Client: The target is UDP-3-O-[3-hydroxymyristoyl] glucosamine N-acyltransferase from Bacteroidota.

Target sequence: MFHQSAYISKSARIGTGTILGPNVNIGPNVHVGCYNLINSRASLGHDTKMGSFNFISPNVSFSGNTCIGDENLFGINSATLPGVSLGHRNKISAGMIVDQNVNDDSVVFYRFKEKIIAVPKK

Starting antibody Fv: VH: EVQLVESGGGLVQPGGSLRLSCAASGFTFSDSYIHWVRQAPGKGLEWVARIIPGGGKTRYADSVKGRFTISADTSKNTAYLQMNSLRAEDTAVYYCAKSGFPWSDKGLDVWGQGTLVTVSS VL: DIQMTQSPSSLSASVGDRVTITCRASQDISFLGYKFLAWYQQKPGKAPKLLIYWGDSLESGVPSRFSGSGSGTDFTLTISSLQPEDFATYYCQQYFFEPYTFGQGTKVEIK

Predicted structure:
């Protein structure tokens, strides 16, 4: 089921059962498998290949020529750099920019994560 | 009503084969994970295998890999466990259970009644 | 593989007692605020029944005397006031990575 505001390039292929949320952008020559949940404002760059049963949180951006296997979970606002490959069943932390290949069954996060500090207004 | 009903259990010799069935009703079969979980007499629970019926994606516990095959027929809303090269340690009650997709998953929220498999000389 | 260790293996309690069962995972099973842990109740001759999912969410139809807590690697199931129908074996289970694994079980018996 594709939301009416989703943009799907003519050359893209999308498998059965994949859901596209509002304002999803599917670039040229993108191949997406079956039963993915691709949430609002996600963007799949040109020539990206995505397998099946992936859960893509809102605002996830896949650069061109990204390869993604099956059953991965991408946290909100995460991204890939061009040409990155991810295998299967990985969990990608929110806000993560994936700049290297990832095998299977991994949790991807920043080793030295910045801490949010809230300073109240005087 | 959401239901899972197992069948096909019985007595079998070591090295033999048996096929279990898990009939599903009351939910969207192709959008769920179907699992087999077994329990040896007097012992705890052991996850055996799962399938995503819509995509045919399968995973197995190491203890059964290469000997057991999970499959599904979406036209019959039924999952199967083909068990080959059976061993005494495969003796257990075999439960069929379902879960949802990873982000909507509540663990194994519906279980069948179980079917007994006994492997003995 | 993620090993799940329950404690105690068994306990005896009276109706009305507060009961706690602990479960430890061999690695962190929380992600993005979600705890990939479930608790099941099993009575003799019956299939397991889901009680708690996401570490602390109560399944529909399960009495409010059951509660789950914990995060990371350490989790607890609490029965605030034990009832006669609660004498059973309880299992924790992680669903963070396959293979899914269960604790060895905790048998709760009447004193």
């Amino acid at each position: 089921m594709f939301h009416q505001s989703a943009y799907i390039s003519k050359s893209a292929r999308i498998g059965t059962g994949t859901i596209l949320g509002p304002n999803v952008n599917i670039g040229p020559n993108v191949h997406v498998g079956c039963y993915n949940l691709i949430n609002s404002r996600a963007s799949l760059g040109h020539d990206t290949k995505m397998g099946s049963f992936n859960f893509i949180s809102p605002n996830v951006s896949f650069s061109g020529n990204t390869c993604i296997g099956d059953e991965n979970l991408f946290g909100i606002n995460s991204a890939t750099l061009p040409g990155v490959s991810l295998g299967h069943r990985n969990k990608i932390s929110a806000g993560m920019i994936v700049d290297q290949n990832v095998n299977d069954d991994s949790v991807v996060f920043y080793r030295f994560k910045e801490k949010i500090i809230a300073v109240p207004k005087k | 009503e959401v239901q899972l009903v197992e069948s096909g259990g019985g007595l079998v010799q070591p090295g033999g084969s048996l096929r279990l069935s898990c009939a599903a009703s009351g939910f969207t079969f192709s959008d769920s994970y179907i699992h087999w979980v077994r329990q040896a007499p007097g012992k705890g629970l052991e996850w055996v295998a799962r399938i995503i019926p819509g995509g045919g994606k399968t995973r197995y516990a190491d203890s059964v890999k290469g000997r057991f095959t999970i499959s599904a027929d979406t036209s019959k809303n039924t999952a199967y466990l083909q068990m080959n090269s059976l061993r005494a340690e495969d003796t257990a009650v075999y439960y069929c259970a379902k879960s949802g997709f990873p982000w909507s998953d509540k663990g194994l929220d519906v279980w069948g009644q179980g079917t007994l498999v006994t492997v003995s000389s | 593989d993620i090993q799940m260790t329950q404690s105690p293996s068994s306990l005896s309690a009276s109706v009305g007692d507060r009961v706690t069962i602990t479960c430890r995972a061999s690695q962190d099973i929380s992600f993005l605020g979600y705890k990939f842990l479930a608790w099941y109740q099993q009575k003799p001759g019956k299939a397991p029944k889901l009680l708690i999912y996401w570490g602390d969410s109560l399944e529909s139809g399960v009495p409010s005397r059951f509660s789950g807590s914990g995060s990371g690697t350490d989790f607890t199931l609490t029965i605030s006031s034990l009832q006669p129908e609660d004498f059973a074996t309880y299992y924790c289970q992680q669903y963070f990575f396959e293979p899914y694994t269960f604790g060895q079980g905790t048998k709760v018996e009447i004193k």

Consultant: All structures and outcomes here are model predictions, so experiments might show something different.

Client: Numbering each chain sequentially, does heavy-chain P102F leave affinity intact?

Consultant: Predicted affinity actually increases. The proline in CDR-H3 only grazes target F55, whereas phenylalanine rests against both F55 and L73. The larger ring probably covers this hydrophobic patch more fully. The swap is kept, and this design becomes the parent, the running best on which the next round builds.

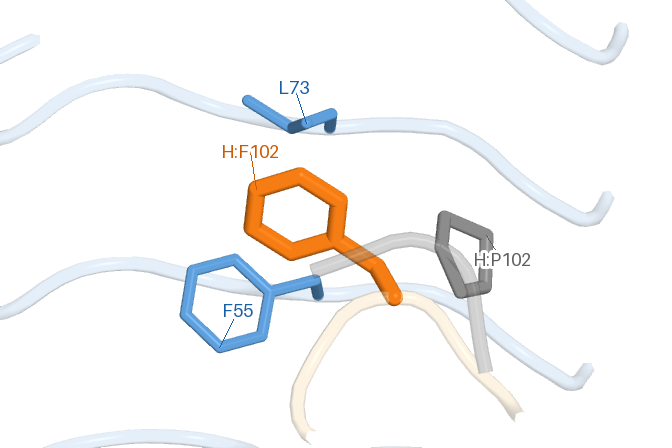
Heavy-chain P102F beside target F55 and L73, with the old side chain gray, the new one orange and target residues blue. Only one of the repeated predictions is pictured each time, with dashes for its possible hydrogen bonds; the discussion ignores those that don't recur across predictions.

Client: Compared with the parent, does heavy-chain S104D improve binding?

Consultant: No, predicted binding declines. Neither serine nor aspartate at this CDR-H3 position keeps a steady hold on the target, so the contacts don't explain the loss. Serine stays.

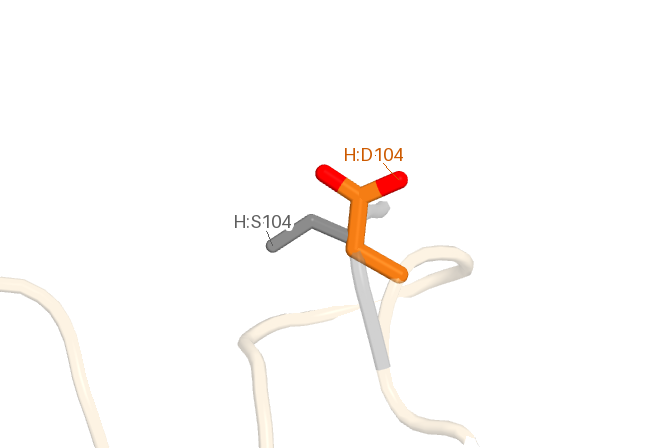
Heavy-chain S104D, with no target residue near enough to draw.

Client: With heavy-chain G54R and S104D together, does the binder become less sticky?

Consultant: Yes, it is predicted to be less sticky. In CDR-H2, glycine just brushes target F53, while arginine reaches T16 and Y35 and hydrogen bonds to the latter. The aspartate still finds no partner, and light-chain L32 loses target S93. Since S104D is unfavorable alone, arginine can't be singled out. Neither swap is kept.

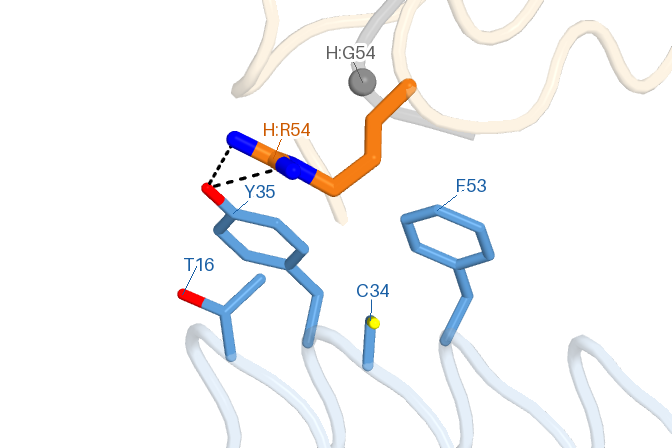
Heavy-chain G54R with target T16, C34, Y35 and F53.

Client: Is heavy-chain G54R plus F101L bad news for binding?

Consultant: Yes, modelled binding suffers. Arginine again hydrogen bonds to target Y35. In CDR-H3, however, phenylalanine spans target Y35 and F53, and leucine retains only F53. Light-chain L32 also loses target S93 again. The new bond apparently can't offset the pair's costs, so the parent stands.

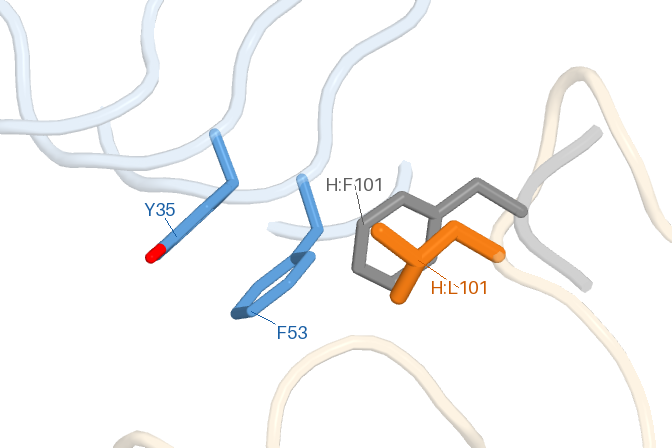
Heavy-chain F101L with target Y35 and F53.

Client: Do heavy-chain D31P and K57L make the binder stick better?

Consultant: Yes, they improve predicted binding. In CDR-H1, proline settles against target Y35, which the aspartate hardly reaches. In CDR-H2, leucine gives up lysine's salt bridge to target D70 but lies against F53, D70 and E71. Close packing may be worth more here than a charge pair, though this round doesn't separate the swaps. Both enter the new parent.

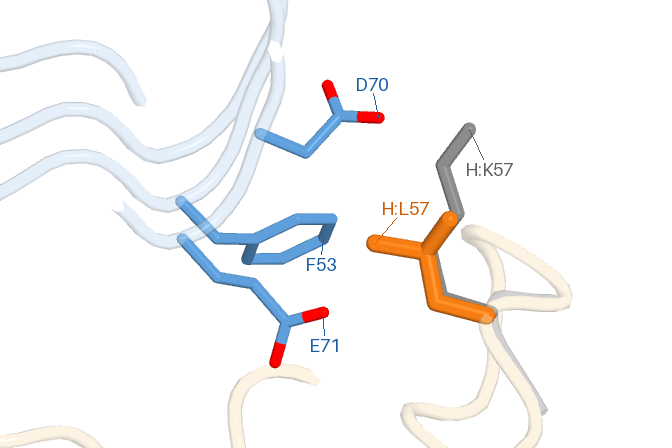
Heavy-chain K57L with target F53, D70 and E71.

Client: Does heavy-chain L57Y with light-chain E98K leave affinity intact?

Consultant: No, predicted affinity drops. Tyrosine keeps leucine's contacts with target F53 and D70 but loses E71. In CDR-L3, the glutamate only skims target R89, while lysine forms a salt bridge with E71. That looks attractive, but E71 already pairs with heavy-chain R50, so another positive charge may add little. Both swaps are dropped.

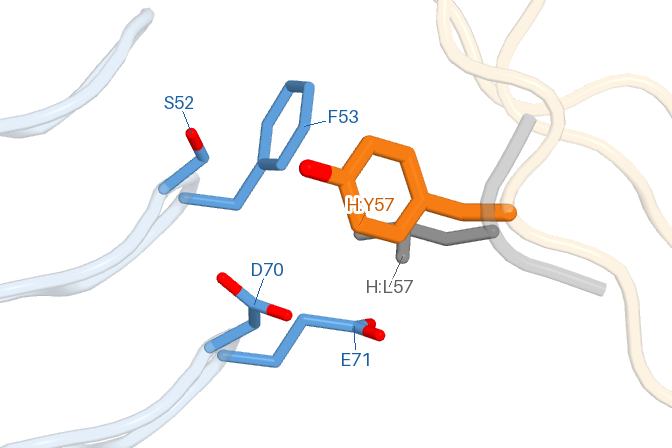
Heavy-chain L57Y with target S52, F53, D70 and E71.

Client: Against the parent, does light-chain L32T bind better?

Consultant: No, computed binding declines. This CDR-L1 leucine lies across target G75, S93 and A94, while threonine scarcely reaches A94. The shorter, more polar side chain probably leaves those small residues uncovered. Leucine stays.

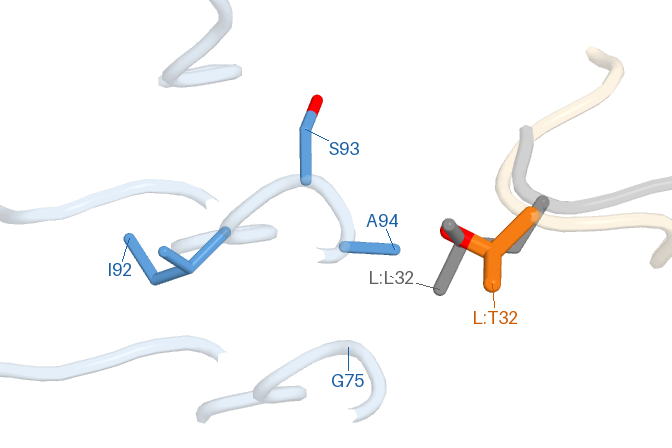
Light-chain L32T with target G75, I92, S93 and A94.

Client: Does light-chain L32F make the binder less sticky?

Consultant: Yes, far less sticky in the prediction. Phenylalanine keeps target A94 but loses G75 and S93. With both a smaller and a larger replacement faring worse, the site seems to suit leucine's particular shape, and leucine is retained.

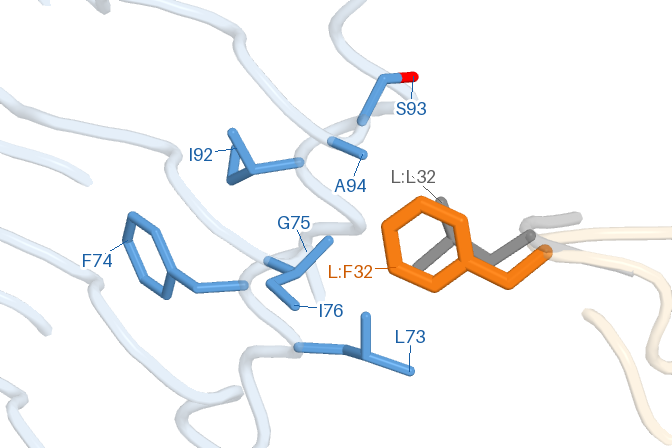
Light-chain L32F with target residues including L73, G75, S93 and A94.

Client: Is heavy-chain F102V with light-chain F31L bad news?

Consultant: Yes, predicted binding suffers badly. In the parent, heavy-chain F102 covers target F55 and L73, and light-chain F31, in CDR-L1, nestles among target L73, K91, I92, S93 and V107. The variant can't be placed reliably, so its contacts are unknown. Removing both rings plausibly weakens the hydrophobic center of the interface. The parent keeps them.

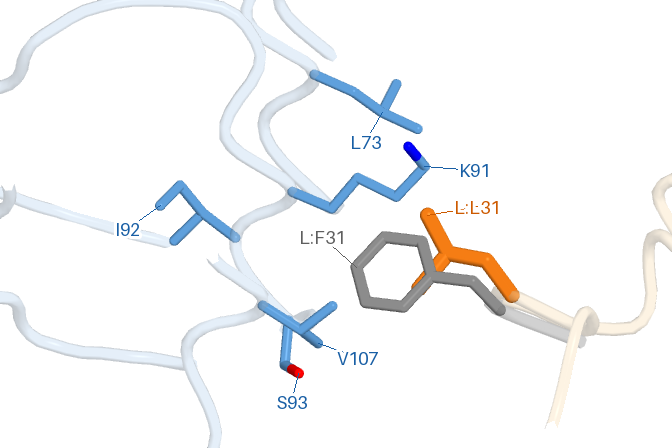
Light-chain F31L, laid onto the parent's pose, with target L73, K91, I92, S93 and V107.

Client: Do heavy-chain Y33D and light-chain F96P make it stick better?

Consultant: No, they make predicted binding much worse, and no dependable bound arrangement emerges. The parent's CDR-H1 tyrosine hydrogen bonds to target E71. Its CDR-L3 phenylalanine leans on target K91 and V107, with a backbone hydrogen bond to K91. Aspartate could repel E71, and proline could distort that backbone, but their shares are unknown. Neither is kept.

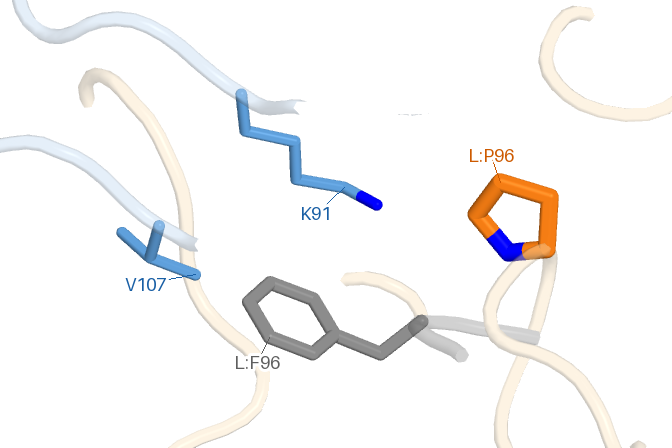
Light-chain F96P, laid onto the parent's pose, with target K91 and V107.

Client: Does affinity hold up with heavy-chain L57D?

Consultant: No, predicted affinity drops sharply. Leucine's packing against target F53, D70 and E71 disappears, and aspartate puts a negative charge near E71. Repulsion probably compounds the lost packing. Leucine stays, having also outdone lysine and tyrosine, albeit in paired swaps.

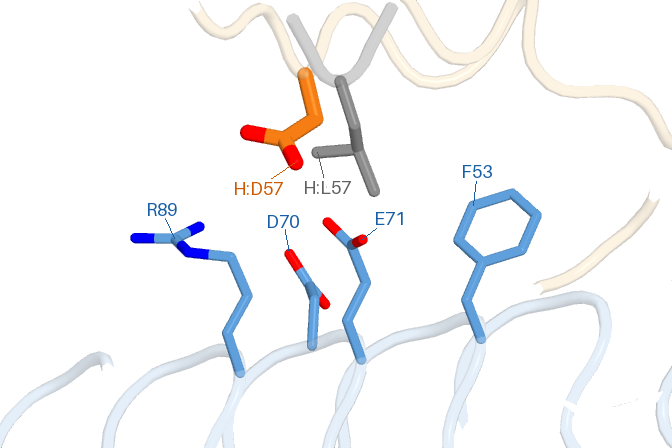
Heavy-chain L57D with target F53, D70, E71 and R89.

Client: Compared with the parent, do heavy-chain R59Q and W103F improve binding?

Consultant: No, modelled binding declines. In CDR-H2, glutamine still touches target R89 and removes arginine's like-charge encounter with it, but forfeits a salt bridge to D105. In CDR-H3, phenylalanine keeps target F55 without tryptophan's reach to L37. Heavy-chain F102 picks up target F53 and N54, apparently too little to compensate. The parent is unchanged.

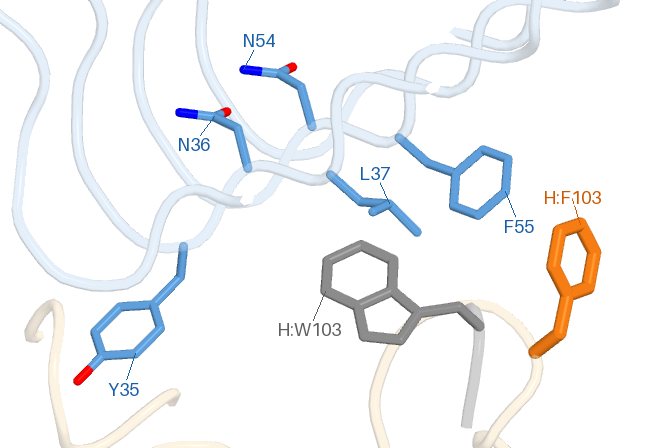
Heavy-chain W103F with target Y35, N36, L37, N54 and F55.

Client: With light-chain F31L and F97Y, is the binder less sticky?

Consultant: Yes, it is expected to be much less sticky. The parent's F97, in CDR-L3, lies along target D105, S106 and V107, and light-chain F31 shares V107. The variant's placement is too uncertain to read contacts from. Both rounds containing F31L end this way, which casts suspicion on it without isolating it. Both phenylalanines stay.

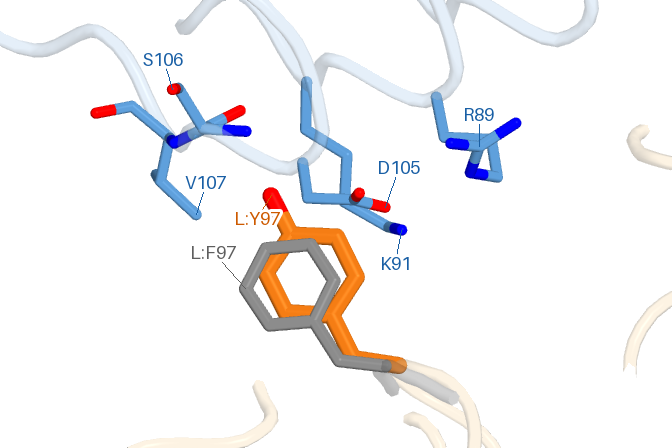
Light-chain F97Y with target R89, K91, D105, S106 and V107.

Client: Are heavy-chain I52Y and R59W bad news for binding?

Consultant: Yes, computed binding suffers greatly. The CDR-H2 isoleucine sits against target F53 and E71, whereas tyrosine meets Y35 and F53. Tryptophan keeps arginine's contact with target R89 but can't form the D105 salt bridge. Both replacements of heavy-chain R59 lose that bridge, suggesting it matters, though each comes with another swap. This pair is discarded.

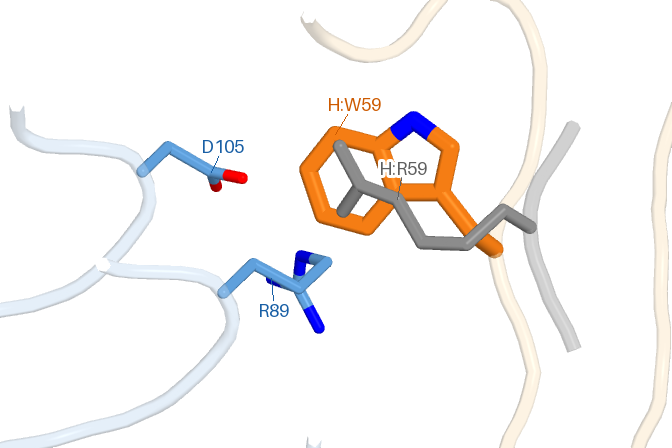
Heavy-chain R59W with target R89 and D105.

Client: Does heavy-chain F102P make the binder stick better?

Consultant: No, it makes predicted binding worse. Restoring proline removes the packing against target F55 and L73 and leaves no stable contact at this position. Heavy-chain F101 gains target Y35, seemingly without making up the difference. This agrees with the first round, and phenylalanine stays.

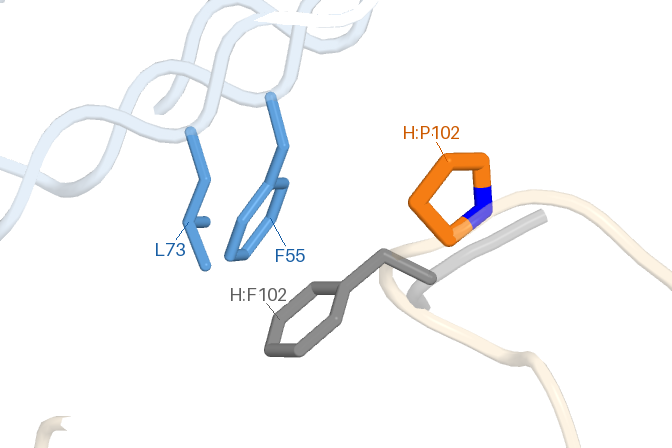
Heavy-chain F102P with target F55 and L73.

Client: Does heavy-chain R50P leave affinity intact?

Consultant: No, predicted affinity falls steeply. This CDR-H2 arginine forms a salt bridge with target E71, despite sitting near the positive R89. Proline makes no lasting contact, and light-chain E98 now lies close to the like-charged target E71. The arginine probably balances these acids, and proline may also disturb the backbone. The swap is rejected.

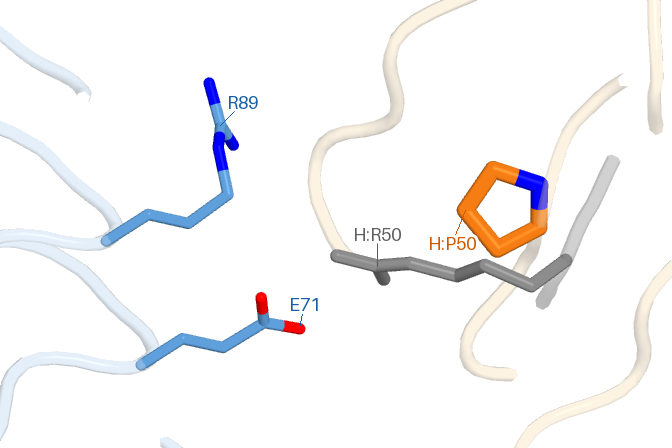
Heavy-chain R50P with target E71 and R89.

Client: Which design is best overall?

Consultant: The one carrying heavy-chain D31P, K57L and P102F. It is predicted to bind far better than the start, with moderate confidence in its modelled interface.

Final sequence: VH: EVQLVESGGGLVQPGGSLRLSCAASGFTFSPSYIHWVRQAPGKGLEWVARIIPGGGLTRYADSVKGRFTISADTSKNTAYLQMNSLRAEDTAVYYCAKSGFFWSDKGLDVWGQGTLVTVSS VL: DIQMTQSPSSLSASVGDRVTITCRASQDISFLGYKFLAWYQQKPGKAPKLLIYWGDSLESGVPSRFSGSGSGTDFTLTISSLQPEDFATYYCQQYFFEPYTFGQGTKVEIK

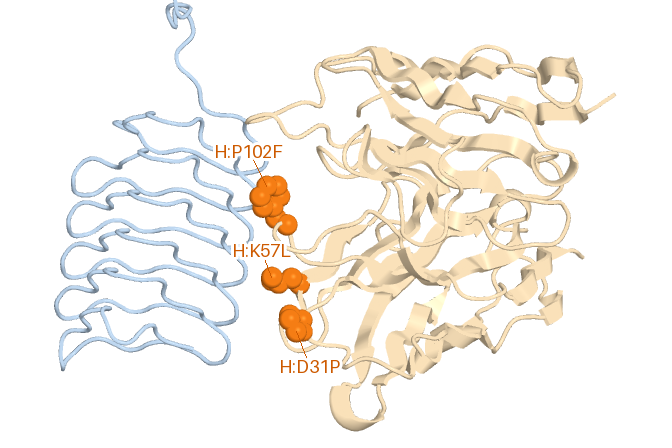
The whole final complex, with the target pale blue, the binder pale orange and side chains that differ from the start as orange spheres.

Client: What does this target want from a binder?

Consultant: The predictions favor well-fitted hydrophobic side chains over its loops. The clearest cases are heavy-chain F102 on target F55 and L73, and light-chain L32 on target G75, S93 and A94. Paired swaps also support aromatic rings at heavy-chain 101 and 103 and light-chain 31, 96 and 97, along with heavy-chain P31 against target Y35 and heavy-chain L57 against target F53.

Among polar contacts, they favor heavy-chain R50 paired with target E71. Less directly, they support the hydrogen bond from heavy-chain Y33 to that same glutamate, and the salt bridge from heavy-chain R59 to target D105.

They disfavor aspartate at heavy-chain 57 or 104, proline at heavy-chain 50, shrinking the central rings, and either threonine or phenylalanine at light-chain 32. An extra hydrogen bond or salt bridge is no assurance of better predicted binding when existing packing is lost alongside it.